# Editing an antibody Fv against a TIGR03086 family protein

The target is a TIGR03086 family protein from Microlunatus: MSSSHPDAVGGVCDAVAAVLLDPPPQALDSPTPCSGFDLRALVEHFVGTSGALARLGLDRPLDPDDPWGGGAGSAEGDWAALLRGNLADLARGWGRPEAWSGEAQVGGSRLPRAMLGEMALVEVAAHGWDVARALGRTLELPPPAAERVEQAVAATAVLGRQMGAYGPEMEVPADAPALDRALAQAGRDPRWSPAG

The starting Fv, with each chain numbered sequentially, is: VH: EVQLVESGGGLVQPGGSLRLSCAASGFLLLFSYIHWVRQSPGKGLEWVARINPLMGAMRYADSVKGRFTISADTSKNTAYLQMNSLRAEDTAIYYCSREAYILGRYRYYWGQGTLVTVSS VL: DIQMTQSPILLSASVGDRVTITCRASQDVLYDLAWYQQRTNGSPRLLIYSAKLLASGVPSRFSGSRSGTDFTLTISSLQPEDIADYYCQQYLTIPYTFGAGTKVEIK

Structure prediction before any mutation:
């Protein structure tokens, strides 16, 4: 049993989009499992990065002044709709097998498309989970997609810890579900809850 | 550990030039925005410039446009500020700071600063 | 450019006092506001980001709040090591801009 990169992205994007339906109005002040972010700060980050990663998957240029979309306060409007739109675009772009081959020209740099796709998969899965837990909801991934997310976290772990994007690896039971193993490797507590 | 170390400051006459360096360790410059911020007794803290090394995009405060150039050498993990046509009002402590893409736009780390004095 | 008006310029208080510093933006900056502490001969240290979020390693006596374009940094019980200058900064729109600073001292 295996899941290809394009299939896994679609599964993760669909699962995260389902988590985002009809969020409570006061949710933005909630804590999140992502250290240093409440939901407002996380949403502002995730809307920006999901949009940027969607553009990369669609082979479209990034904003040269703000390539990761961090210059706009996006939590003030219907942020869930913005995220769902970006996730749909991200699934469409990275759902193409050719999006994973070769290199992309990103400004003055040439970057492996497979690396960018791994970053996209982890970004959506990890922050999708963060949002789900902040909302008191559950992110349910198809098992092949969860296993692919675990592989993506492993592939990016050294860089992610060096950049401060991943916390120190946490312990989980040996038989933990694949998503829980992925989250723990990325420095998240899979048992995290908003109030303990 | 994330560190930023500025160097290259000193005493210079008006109209002169200096090049500041910001050596980064513990993170990849390529995946960060790097800012220069200066601090003077007369003006307090003032943002000066930003570079996105990945895209090569540069932004400047109006007070320094045309005179200062920010740049980055990702192979050396170092950012630079070339300051030309220096004026007395450019006298300040110059800090570099890091803003990470993945972690958002928050400035978590500042260097210790390097003093630039522009005086006849 | 967005002006950041900070008050008071000088604040004298006793150890244990609750102190409040305010910062007003000339335009809406949403939650893109930070507070910095700077001790004598030190570099700026991030205290608060996103208007309300406490930076890593910052004591819990510090807090931030937003009401529209008005922002507040509060020290719930002033300590001797809190003697410093404090600055707000908006980072929504380039050029990013800082308040003029508040000097906090012990009576």

Every structure and binding outcome here comes from computation, not measurement.

## Light L53H

Consider light L53H. Relative to the starting design, the first incumbent, predicted affinity is sharply lowered. Light Leu53, in CDR-L2, rests against target Asp38. The histidine mutant cannot be placed reliably on the target, so the idea that this site prefers an aliphatic side chain to a polar ring remains an inference.

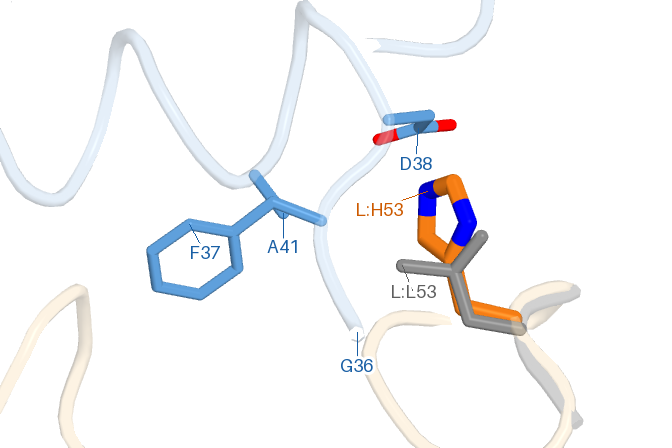
Light L53H is laid onto the incumbent's pose near target Gly36, Phe37 and Asp38, with the old side chain gray, the new one orange and target residues blue. Throughout, dashed lines are the polar contacts of just the one model drawn; some don't hold up in repeat predictions, and the text doesn't count them.

## Heavy L103G

Computationally, the mutant carrying heavy L103G binds far less well than the incumbent. Heavy Leu103, in CDR-H3, lies against target Gly164 and Ala165. Glycine removes the side chain and frees the backbone. Either effect could be costly, but the mutant's pose is too uncertain to separate them.

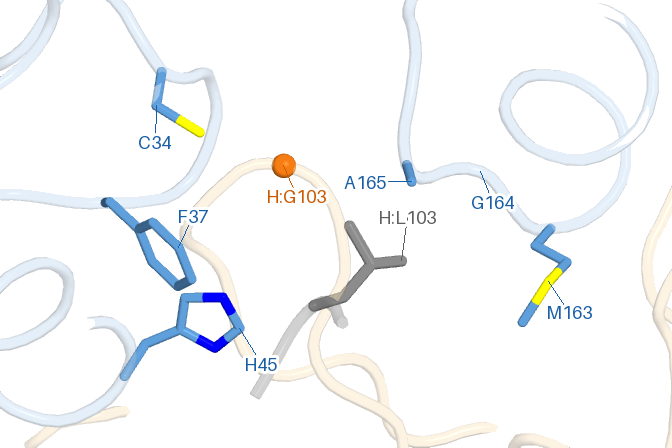
Heavy L103G is superimposed on the incumbent's pose beside target His45, Met163, Gly164 and Ala165.

## Light K52T

What light K52T does to predicted binding is reduce it greatly. Light Lys52 forms a salt bridge with target Asp29, whereas the short, neutral threonine finds no lasting partner. New heavy-chain contacts with target Gln162, Asp65 and Glu123 do not compensate, which suggests that the charge pair is valuable.

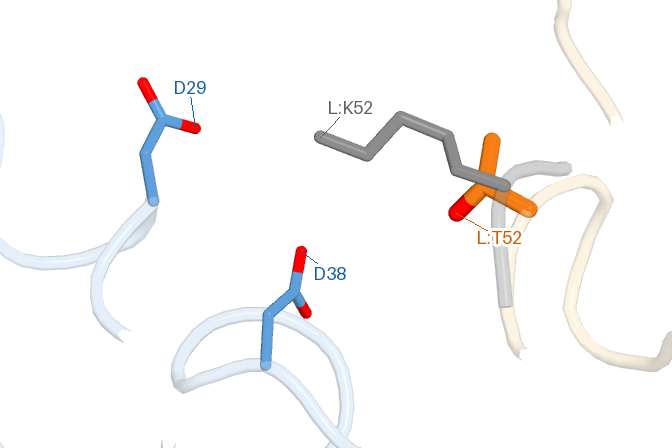
Light K52T is shown with target Asp29 and Asp38.

## Heavy F31Y and L54F

With heavy F31Y and L54F together, predicted affinity falls far below the incumbent's. Heavy Phe31 touches target Met163, while heavy Leu54 fits against target Trp68 and Val106 and shares a backbone hydrogen bond with target Gly108. The added hydroxyl or the larger ring may suit these nonpolar surfaces poorly, but no trustworthy pose emerges, and neither edit can be blamed alone.

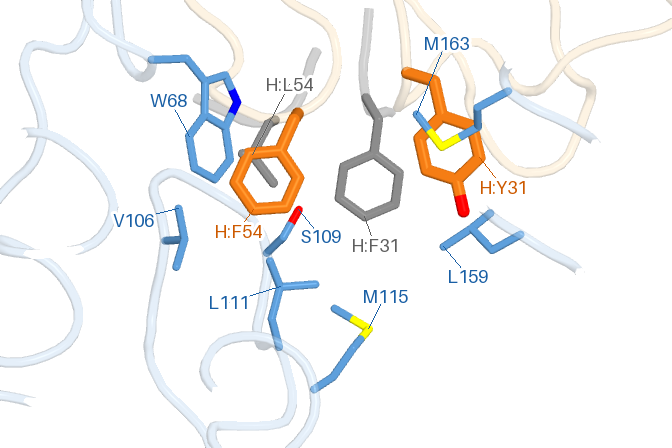
Heavy F31Y and L54F are laid onto the incumbent's pose among target Trp68, Val106, Leu111, Leu159 and Met163.

## Heavy F31H

The heavy F31H mutant is computed to bind much more weakly than the incumbent. A more polar ring replaces the phenylalanine beside target Met163, and the new contacts cannot be assigned with confidence. The position probably favors a nonpolar side chain, a reading compatible with the mutant that carries tyrosine here.

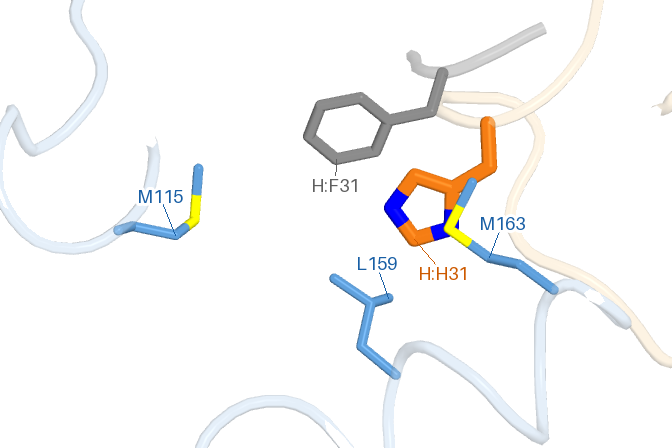
Heavy F31H is superimposed on the incumbent's pose near target Met115, Leu159 and Met163.

## Light L53Y

Light L53Y reduces modelled binding relative to the incumbent. Where leucine simply touches target Asp38, tyrosine hydrogen-bonds to its side chain and backbone and also reaches target Gly36 and Phe37. Elsewhere, heavy Ala57 loses contact with target Pro64. The richer local contacts do not explain the decline, although neither ring tried here matches leucine. The starting design remains the incumbent.

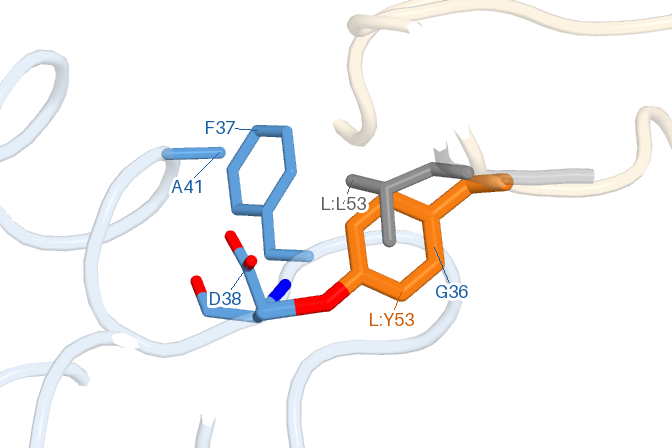
Light L53Y is shown beside target Gly36, Phe37, Asp38 and Ala41.

## Heavy R105P and light I94F

Consider heavy R105P with light I94F. Predicted affinity is raised, and both edits are carried forward. Heavy Arg105 has no stable target contact, but proline settles against target Gly36 and Phe37, and heavy Leu103 gains contact with target Glu123. Proline offers a compact nonpolar surface and may stiffen CDR-H3. Light position 94 has no steady partner before or after, so the contacts point toward the proline, but no mutant isolates its contribution.

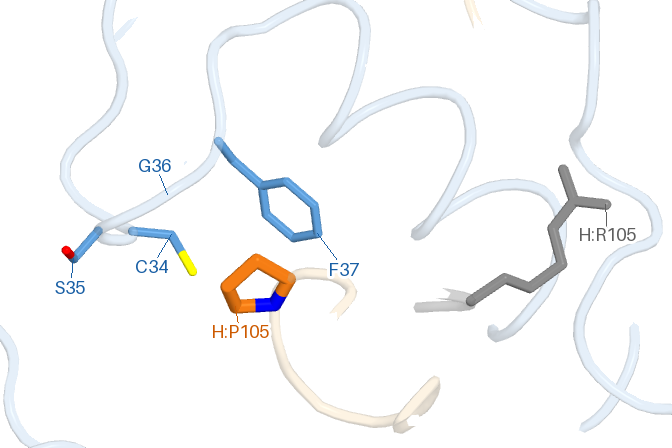
Heavy R105P is shown near target Cys34, Gly36 and Phe37, with the previous binder laid onto the new pose.

## Heavy L54M and Y101F

Computationally, the mutant carrying heavy L54M and Y101F binds comparably to the incumbent, and neither edit is kept. Methionine retains contact with target Val106, exchanges target Trp68 for Leu111, and makes backbone hydrogen bonds to target Gly108 and Ser109. Heavy Phe101 still leans on target Trp68 but lacks the hydrogen bond that tyrosine makes to it. That bond may be dispensable, or the edits may offset each other.

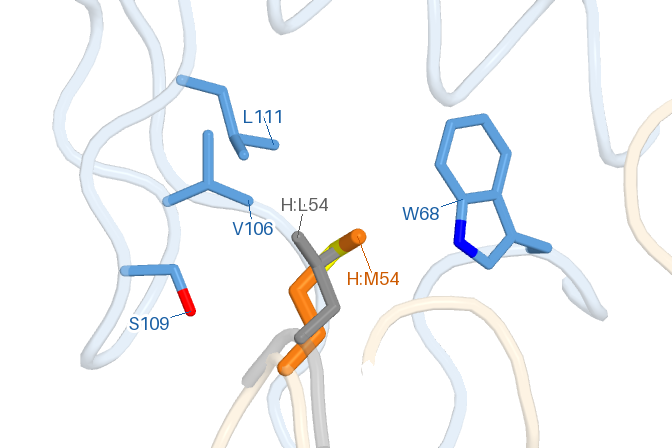
Heavy L54M is shown among target Trp68, Val106, Ser109 and Leu111.

## Heavy L30N

The effect of heavy L30N is to reduce predicted binding. Heavy Leu30, in CDR-H1, only grazes target Ser109 and Leu111, and asparagine keeps just the faint contact with Ser109. Heavy Pro105 meanwhile reaches target Cys34. Losing nonpolar surface near target Leu111 may matter, but such marginal contacts explain little.

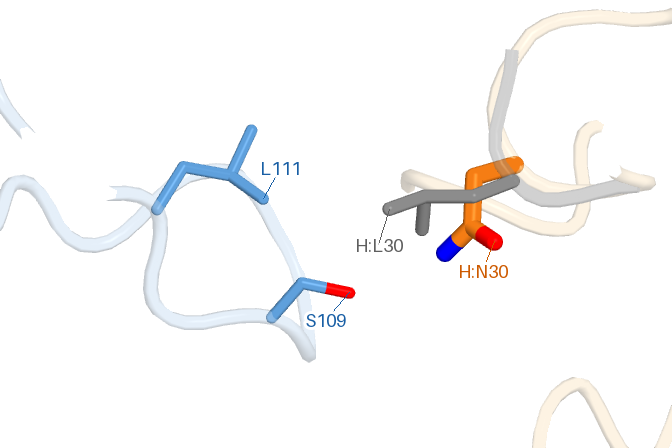
Heavy L30N is shown next to target Ser109 and Leu111.

## Heavy I102L

With heavy I102L, predicted affinity is neither raised nor lowered, and the incumbent stays. Heavy Ile102 sits against target Trp68, Met119 and Met163; leucine keeps these neighbors and adds target Thr49. This hydrophobic patch appears indifferent to where the side chain branches.

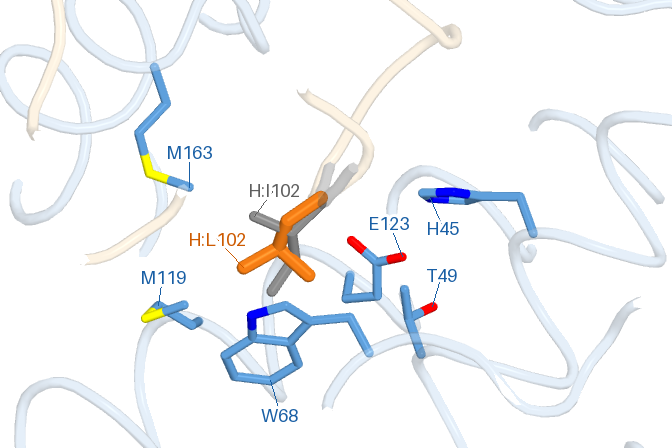
Heavy I102L is shown with target Thr49, Trp68, Met119 and Met163.

## Heavy Y101K

The heavy Y101K mutant is computed to bind better than the incumbent and replaces it. Tyrosine's packing and hydrogen bond with target Trp68 give way to a salt bridge between lysine and target Asp66. Among other shifts, heavy Arg50 gains a salt bridge with target Asp65, and light Asp32 no longer sits close to the like-charged target Glu44. Positive charge plausibly complements the adjacent target aspartates better than either aromatic residue tried here.

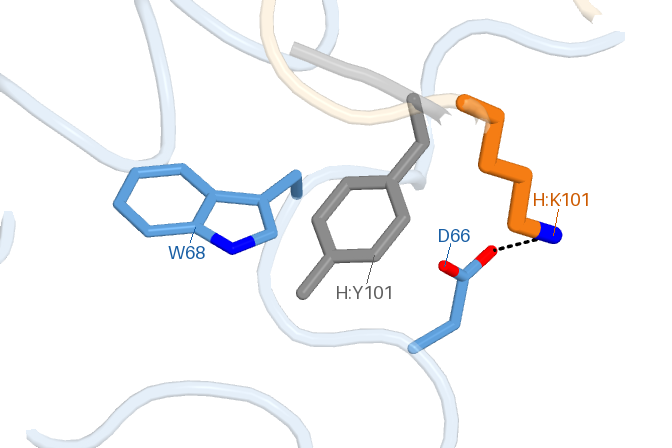
Heavy Y101K is shown with target Asp66 and Trp68.

## Heavy Y33K and I102F

Together, heavy Y33K and I102F do essentially nothing to predicted binding and are not retained. Heavy Tyr33 hydrogen-bonds to target Asp66 and touches target Pro67, while lysine forms a salt bridge with that aspartate. Heavy Ile102 contacts only target Trp68 in this incumbent, and phenylalanine extends to target Met119 and Met163. Another lysine may add little when heavy Lys101 already pairs with target Asp66, though opposing effects cannot be excluded.

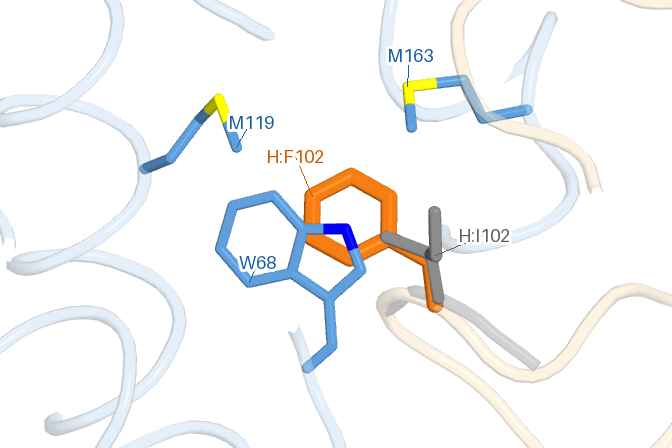
Heavy I102F is shown against target Trp68, Met119 and Met163.

## Heavy A57I and light Y31K

Consider heavy A57I with light Y31K. Relative to the incumbent, predicted affinity is greatly lowered. Isoleucine touches target Pro64, as alanine does. Light Tyr31 packs against and hydrogen-bonds to target Arg40, whereas lysine pairs with target Glu44. Losses elsewhere include the salt bridge from heavy Arg50 to target Asp65. Either extra bulk beside target Pro64 or the lost hold on target Arg40 could be responsible.

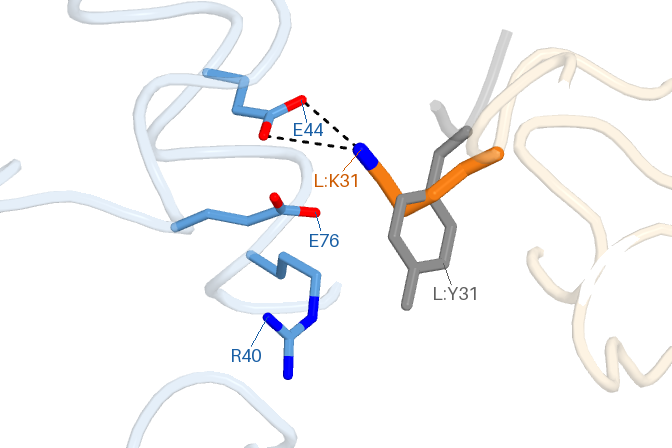
Light Y31K is shown near target Arg40, Glu44 and Glu76.

## Heavy L103F

Computationally, the heavy L103F mutant compares favorably with the incumbent, and the edit is carried forward. Both side chains contact target Met119, Met163 and Ala165, but the larger ring probably fills the site better, consistent with the steep loss for glycine. Heavy Leu28 and Phe31 also gain contacts with target Met163 and Leu111, respectively, while heavy Tyr33 leaves target Pro67.

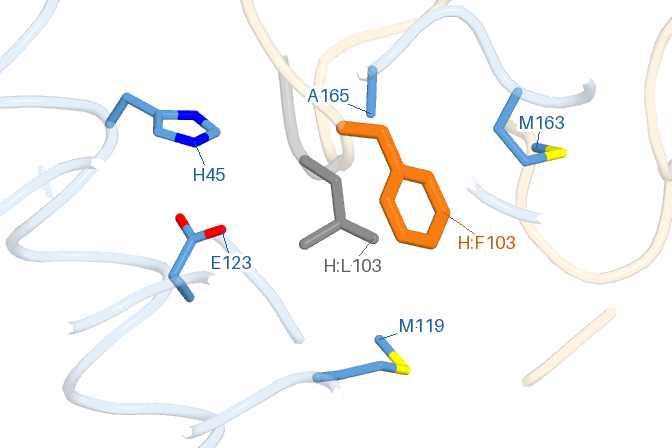
Heavy L103F is shown among target His45, Met119, Met163 and Ala165.

## Heavy Y33Q

Heavy Y33Q leaves predicted binding essentially unchanged, so tyrosine stays. Glutamine gives up the hydrogen bond to target Asp66 and merely brushes that residue and target Asp65. Elsewhere, heavy Leu54 and Phe103 gain packing, while light Lys52 loses its salt bridge with target Asp29. The tyrosine appears replaceable, although these shifts may cancel.

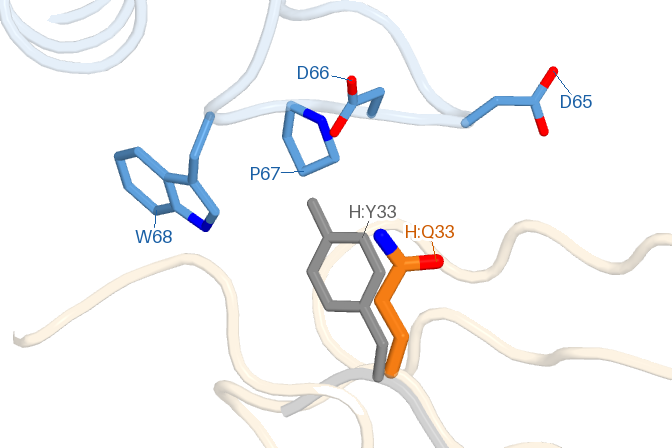
Heavy Y33Q is shown beside target Asp65, Asp66, Pro67 and Trp68.

## The final design and what the target favors

The best design overall carries heavy Y101K, L103F and R105P with light I94F: VH: EVQLVESGGGLVQPGGSLRLSCAASGFLLLFSYIHWVRQSPGKGLEWVARINPLMGAMRYADSVKGRFTISADTSKNTAYLQMNSLRAEDTAIYYCSREAKIFGPYRYYWGQGTLVTVSS VL: DIQMTQSPILLSASVGDRVTITCRASQDVLYDLAWYQQRTNGSPRLLIYSAKLLASGVPSRFSGSRSGTDFTLTISSLQPEDIADYYCQQYLTFPYTFGAGTKVEIK

It is predicted to bind far better than the starting design, and its interface is modelled with confidence.

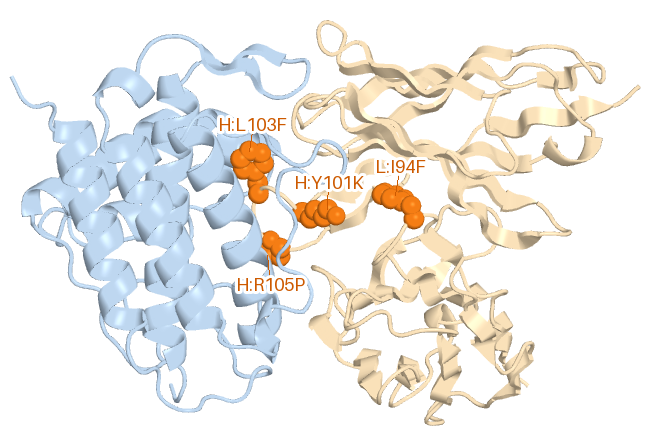
The final complex shows the target in pale blue and the binder in pale orange, with side chains that differ from the start as orange spheres.

The predictions favor a CDR-H3 that combines charge with nonpolar packing: lysine at heavy 101 for target Asp66, and a large hydrophobic residue at heavy 103 for target Met119, Met163 and Ala165. Proline at heavy 105, against target Gly36 and Phe37, is supported only jointly with light I94F. Around this loop, the predictions favor keeping nonpolar heavy Leu30, heavy Phe31 and light Leu53, along with positively charged light Lys52 near target Asp29. Heavy Arg50 and Arg59 pair with target Asp65, and heavy Met55 packs nearby, but these positions are untested. Heavy 33 tolerates change, and heavy 102 accepts other hydrophobic shapes.

The predictions disfavor glycine at heavy 103, polar replacements at heavy 30 and 31, polar rings at light 53 and threonine at light 52. The pairs heavy F31Y with L54F, and heavy A57I with light Y31K, are also disfavored. An added hydrogen bond or salt bridge does not by itself raise predicted affinity, and must be weighed against the contacts it displaces.